Mutating a minibinder against a Xanthomonas host attachment protein

The target was the host attachment protein of Xanthomonas, possibly a single domain of it: MSKLPDNTLIVVADRTTARLFRVNLAGETALLEQTEVLNPTPIEGVEDGDRPMTMDEAGFVRQIAERLYQDALRGQVEHLMLVADPHTLGQLRPLLHKEVQKRVVAELAKNHANSSRDDLEKLLVS

The starting minibinder was: MEELLKALKEAAAKASVSEIPGLLEKIATIIEGLEKEYKDDDAGMAEVRKIVDFLEMLADKYGFEVLRQRDPEADSINVFPTKVSPANN

This is the structural model for those sequences.
Amino acid sequence: MSKLPDNTLIVVADRTTARLFRVNLAGETALLEQTEVLNPTPIEGVEDGDRPMTMDEAGFVRQIAERLYQDALRGQVEHLMLVADPHTLGQLRPLLHKEVQKRVVAELAKNHANSSRDDLEKLLVS
Amino acid sequence: MEELLKALKEAAAKASVSEIPGLLEKIATIIEGLEKEYKDDDAGMAEVRKIVDFLEMLADKYGFEVLRQRDPEADSINVFPTKVSPANN
């Protein structure tokens, strides 16, 4: 695997959770620093009784795509790696704006949603 | 492009488990060639994406990971077995 650029945003996702990491090359060894976890958000203005409804799995994949677009427009991502099971990745790709697609440097089609940060470091940056 | 995807699906259905790694590598090589051929063709690339989806699903079914990387010299697709355990085993 070719080395990832410094500060690459790595998104490790399944249909219900996305973990965001940044590659840190400043030290002797490359590290991953987890910066955020995304979860499905409530649908604004739609309620079932007193409880807000949350988006389904397809909506969450769209939420990921929209967040990446916002980050790209804000200049907060220059290099992007996507890590997800093939089904999630296949749903995500057609939803990515061209500005996000331009920044994708790697895609790993495997479910690593439950892989530890240490294991991801060994897999992606060692 | 529909005929190619159909043929690949038929080949996978007939392949023994021992033949799958070679088939995965062959599909990856085919995709790399198609991505070069259809670089400026959005409709063609949409069809190539269906073959990418198939490669990824087939690889996952048999315990392989597919890594696609962009490089200014040449994009690459690497297929490798999933490590069974992240611990010492």

All structures and binding outcomes here were predicted by computer, not measured.

1. Consider V52→H, in the binder's third helix. Relative to the parent sequence (the best design so far, here the starting one), predicted affinity was greatly lowered. Valine had only grazed target R93, and with histidine no reliable complex could be modelled. So marginal a contact does not explain the loss, although the site may have little room for a ring.

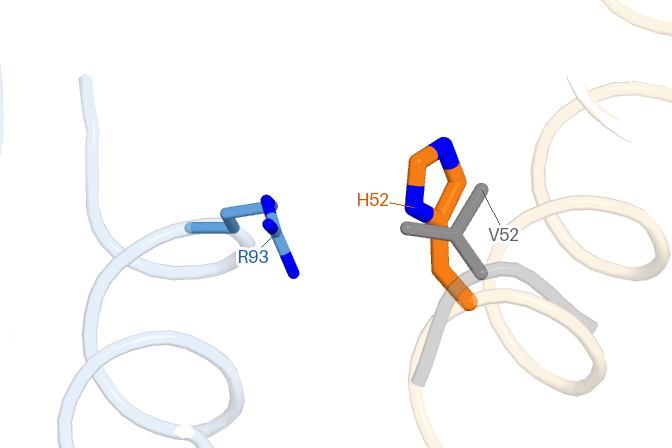
V52→H overlaid on the parent's pose near target R93, with the old side chain gray, the new one orange and target residues blue. Throughout, dashed lines are the polar contacts of just the one model drawn; some don't hold up in repeat predictions, and the text doesn't count them.

2. E56→L, in the same helix, was predicted to be strongly unfavorable for binding. Glutamate had packed against target P86 and A109 and formed a salt bridge with target R93, despite lying near the target's acidic E107. Leucine kept the packing but could not pair with arginine, which suggests that the charge mattered.

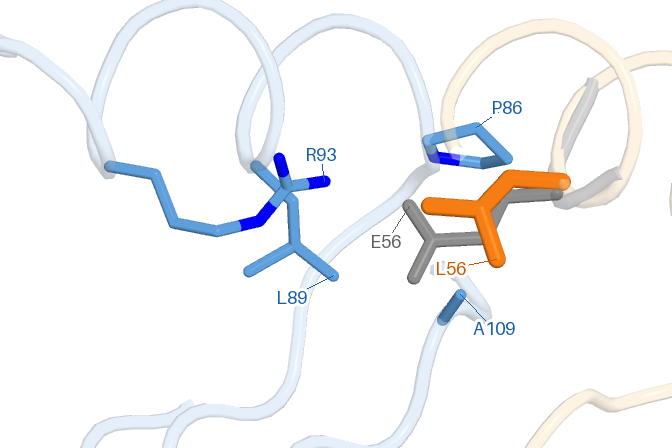
E56→L with target P86, L89, R93 and A109.

3. In the M57→K candidate, predicted recognition of the target was about equal to that of the parent sequence, which was retained. Lysine rested on target P86 as methionine had, presumably using the hydrocarbon portion of its long side chain. Elsewhere, binder T82 lost contact with target K110 at no evident cost.

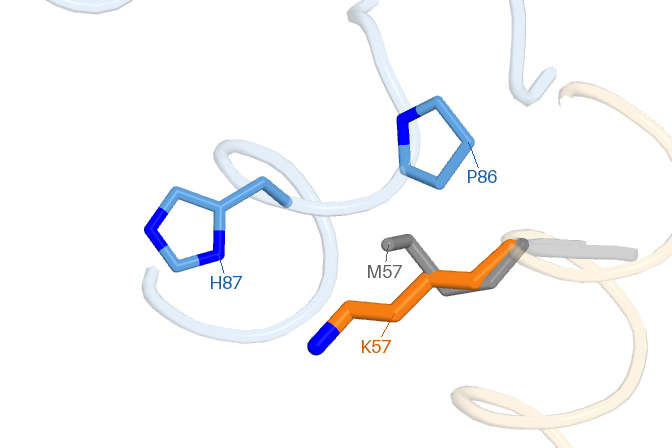
M57→K with target P86 and H87.

4. V52→F likely disfavored complex formation. Like valine, phenylalanine merely brushed target R93. Elsewhere, binder R68 lost its salt bridge with target E107, and binder R49 replaced it as the like charge near target R93. As with histidine, a ring here may have disturbed the surrounding arrangement.

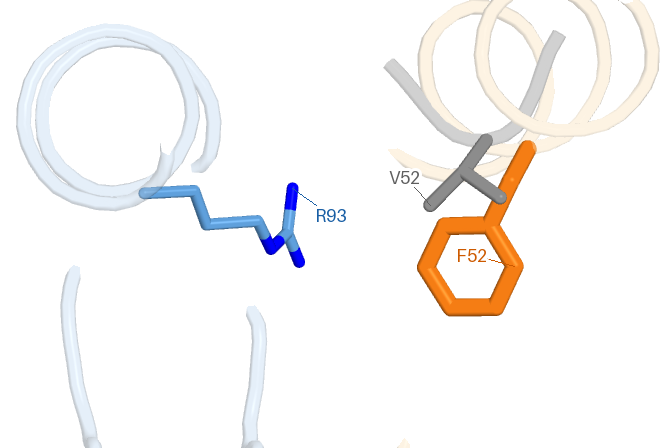
V52→F with target R93.

5. Consider E65→R, in the binder's first strand. Predicted affinity fell far below that of the parent sequence. Glutamate had packed against target K110 and hydrogen-bonded to target H112, whereas the arginine candidate had no dependable pose. Repulsion between arginine and the target lysine is one plausible cause.

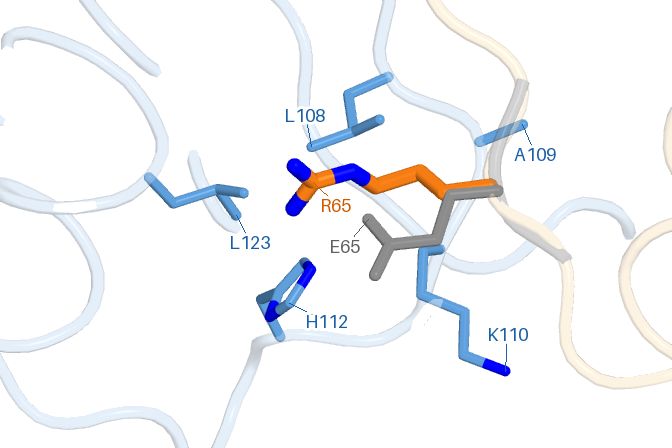
E65→R overlaid on the parent's pose near target L108, K110 and H112.

6. Together, D53→N, E65→Q and I77→P were predicted to be favorable, and this candidate became the parent sequence. In the third helix, residue 53 exchanged a salt bridge with target R93 for a hydrogen bond to the backbone of target P86 and packing on G90. An amide can donate such a bond, which a charged carboxylate cannot. Q65 still lay against target K110 but lost the bond to H112, and loop residue 77 made no lasting contact before or after. Binder M57, Q69 and F80 gained packing on target H87, A106 and V104, respectively, while binder D60 and T82 lost their interactions with K110. No single mutation could be credited.

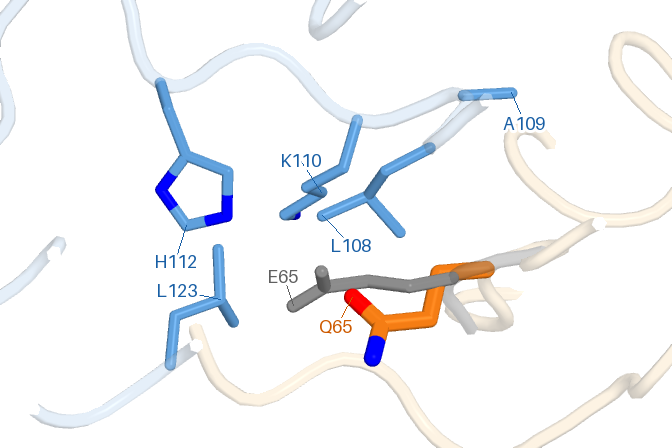
E65→Q with target L108, K110 and H112.

7. In the Q69→I candidate, predicted recognition roughly matched that of the parent sequence, and the mutation was not kept. Glutamine, in the first strand, had packed against target M1, S2 and A106 and hydrogen-bonded to the S2 backbone. Isoleucine touched only S2, so the other interactions appeared dispensable.

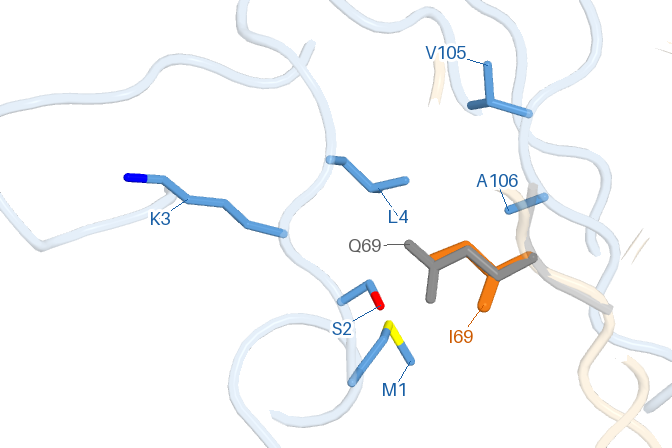
Q69→I with target M1, S2 and A106.

8. The combination of E56→L, Q65→E and V66→W likely disfavored complex formation severely. No credible pose emerged. In the parent, E56 had paired with target R93, Q65 had rested on target K110, and V66 had been joined backbone to backbone with target A109. E56→L had already been damaging alone and may have sufficed, leaving the effect of tryptophan unknown.

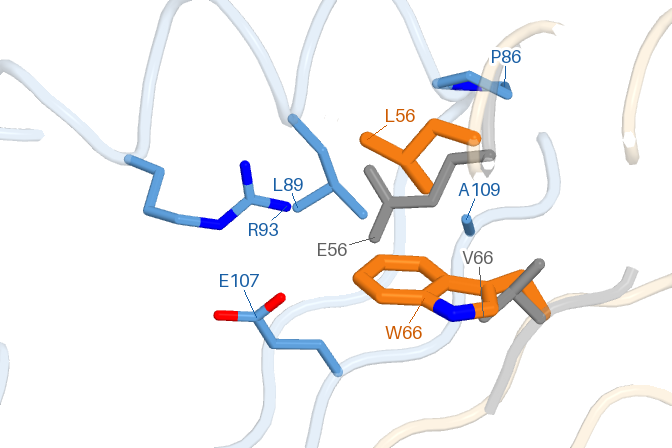
E56→L and V66→W with target P86, R93, E107 and A109.

9. Consider N53→Q, E56→D and A87→G together. Predicted affinity was sharply lowered, and the complex could not be placed with confidence. Glutamine lengthened the amide that had bonded to target P86, aspartate shortened the acid that had reached target R93, and glycine removed a loop methyl group that had touched target K110. Side-chain length may therefore matter even when the chemistry is conserved, although the three effects were not separated.

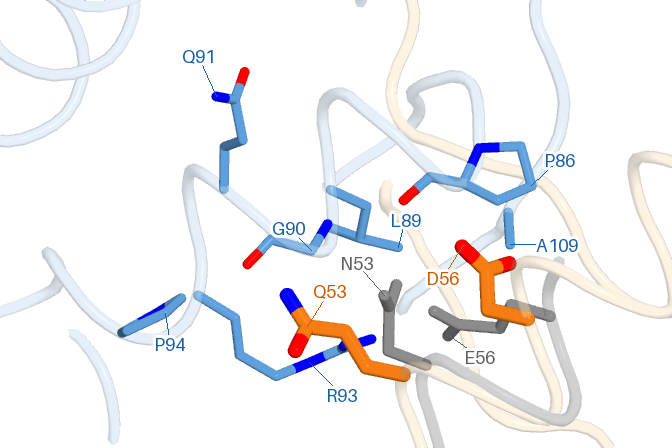
E56→D and N53→Q overlaid on the parent's pose near target P86, G90 and R93.

10. E56→Y, M57→W and D60→W, all in the third helix, were jointly predicted to be unfavorable. Y56 added packing on target L89 and a hydrogen bond to E107 but gave up the salt bridge with R93. W57 kept target H87 and lost P86, while W60 lay on P86 as aspartate had. Binder N53 also lost its hydrogen bond to P86. New bonds from binder Q65 and R70 to target K110 and K102 apparently did not compensate.

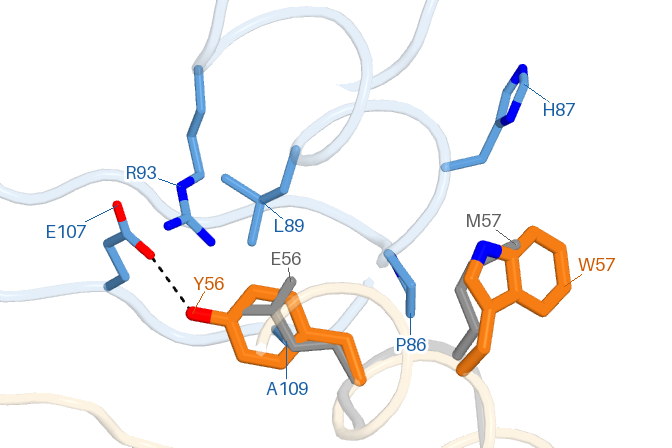
E56→Y and M57→W with target P86, H87, L89, R93 and E107.

11. In the candidate carrying V52→E, R68→V and Q69→F, predicted recognition was far poorer than in the parent sequence, and the pose shifted. E52 brought a negative charge near target E107. V68, in the first strand, kept the backbone hydrogen bond to E107 but lost arginine's salt bridge with it. F69 packed on the same target residues as glutamine, while binder R70 and F80 lost contacts with target V104. Replacing an attraction to E107 with a repulsion may have contributed.

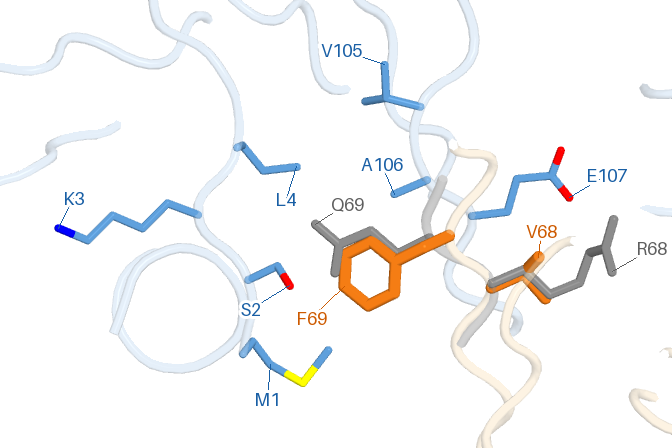
Q69→F and R68→V with target M1, S2, A106 and E107.

12. Q69→F alone likely disfavored complex formation. The ring packed against target S2, L4 and A106, but the hydrogen bond to S2 disappeared, and neither it nor binder L67 touched target M1. Since isoleucine had been tolerated without that bond, the ring's shape was the more plausible difficulty. The milder decline suggested that the other mutations in the previous candidate had added to the damage.

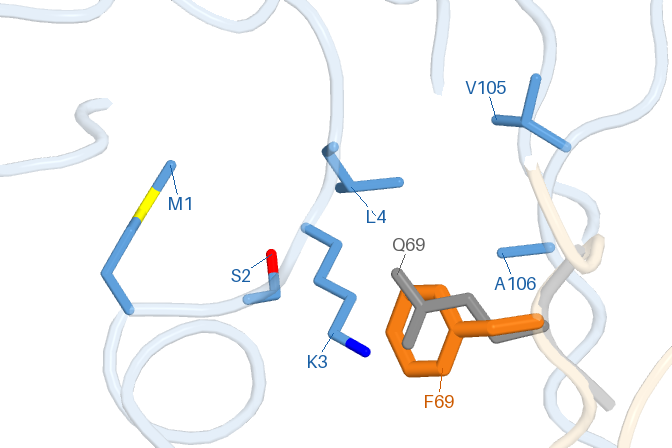
Q69→F with target M1, S2, L4 and A106.

13. Consider E56→Q, M57→R and R68→Q together. Relative to the parent sequence, predicted affinity was much lower, with no trustworthy pose. The glutamines removed the charges that had paired with target R93 and E107, and arginine replaced the methionine lying on target P86 and H87. Because lysine had been tolerated at 57, the lost salt bridges were the likelier cause, though this was not isolated.

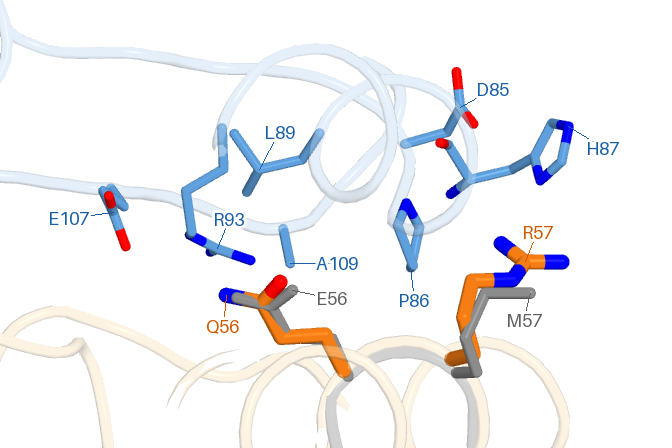
M57→R and E56→Q overlaid on the parent's pose near target P86, H87, R93 and E107.

14. L67→T, in the first strand, had essentially no effect on predicted binding and was not carried forward. Leucine had packed against target M1 and L108, whereas threonine only skimmed E107 and L108. Binder R70 gained a hydrogen bond to the backbone of target K102. Threonine suits strands well, which may have offset the lost hydrophobic contact.

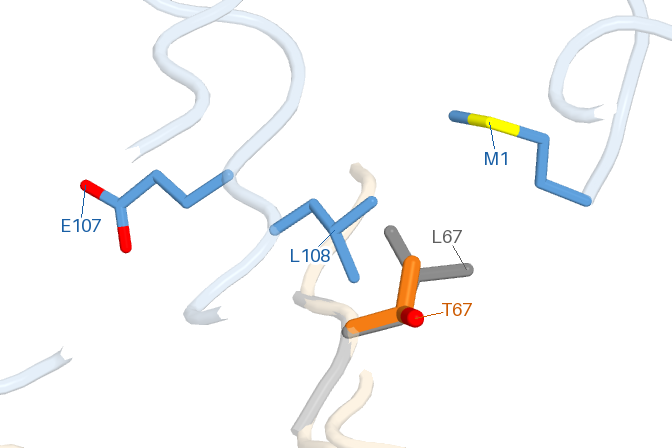
L67→T with target M1, E107 and L108.

15. In the Q69→K candidate, predicted recognition was poorer than in the parent sequence. Lysine packed against target S2 and A106 but lost the contact with M1 and the hydrogen bond to S2. Isoleucine had lost these too without penalty, so the contacts did not explain the result. A positive charge may be unwelcome beside the target's amino-terminal segment.

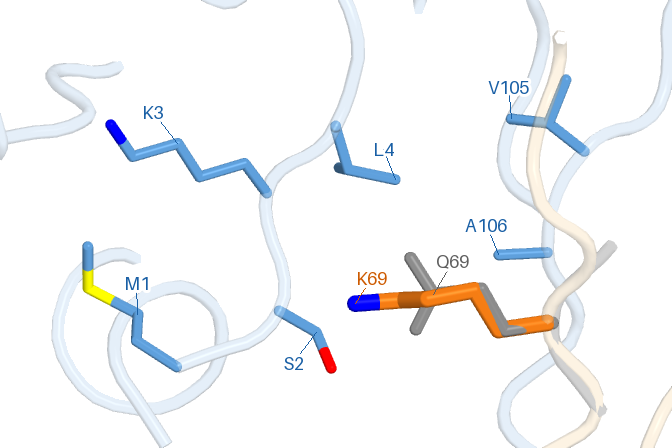
Q69→K with target M1, S2, K3 and A106.

16. Q65→D likely disfavored complex formation to a large degree. Glutamine had lain against target K110, but aspartate made no persistent contact, despite a charge complementary to lysine. Binder R70 also lost its hydrogen bond to the backbone of target V104. Aspartate is shorter than glutamine or the original glutamate and is poorly suited to strands, and either property could have been responsible.

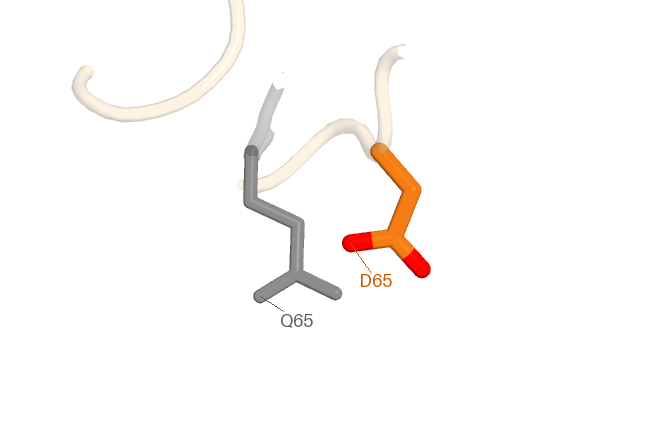
Q65→D, with the parent binder overlaid on the new pose and no target residue near enough to draw.

17. Consider T82→I, in the binder's second strand. Predicted affinity was raised, and this candidate became the parent sequence. Neither residue held a steady contact with the target, so contacts offered no explanation. Isoleucine keeps threonine's strand-friendly branching while being more hydrophobic, and it may have steadied the binder's own fold.

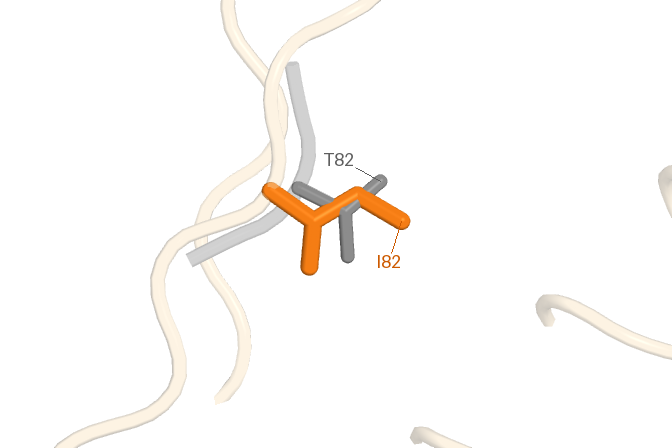
T82→I, with no target residue near enough to draw.

18. P81→I, in the same strand, was predicted to be favorable and was kept. Neither side chain engaged the target consistently. Elsewhere, binder R70 gained a hydrogen bond to the backbone of target K102 and binder P77 packed on that residue, while binder Q69 and F80 lost packing on target A106 and V105. Replacing proline restores a backbone NH group, so a more regular strand may have helped indirectly.

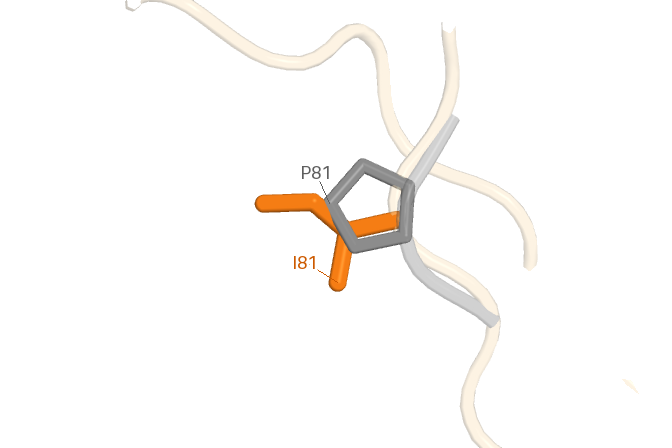
P81→I, with no target residue near enough to draw.

The best design carried D53→N, E65→Q, I77→P, P81→I and T82→I. It had a confidently modelled interface and was predicted to bind far better than the starting minibinder.

Its sequence was: MEELLKALKEAAAKASVSEIPGLLEKIATIIEGLEKEYKDDDAGMAEVRKIVNFLEMLADKYGFQVLRQRDPEADSPNVFIIKVSPANN

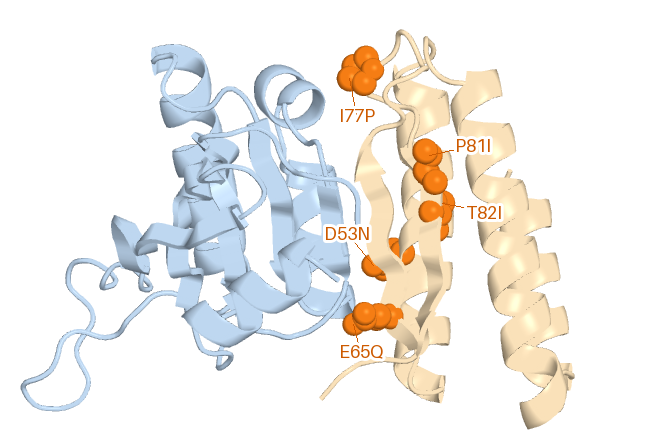
The final complex, with the target pale blue, the binder pale orange and side chains that differ from the start as orange spheres.

For this target, the predictions favored a binder that paired a strand with the target's edge and laid a helix across target P86 to R93. Binder V66, R68 and R70 made backbone hydrogen bonds to target A109, E107 and V105, and R68 added a salt bridge to E107. On the helix, the clearest preference was for glutamate at 56, packed on target P86 and A109 and paired with R93. Asparagine at 53 suited the target's P86 backbone, although it was introduced only in combination, and binder D42 paired with target K98 in the final model.

The predictions also favored a small nonpolar residue at binder position 52, glutamine or the original glutamate at 65, and isoleucine at 81 and 82, away from direct contact. Position 57 tolerated lysine, 67 threonine and 69 isoleucine. The choices to avoid, by these predictions, were rings at 52, loss of the charge at 56, arginine or aspartate at 65, phenylalanine or lysine at 69 and, less certainly, loss of the arginine at 68.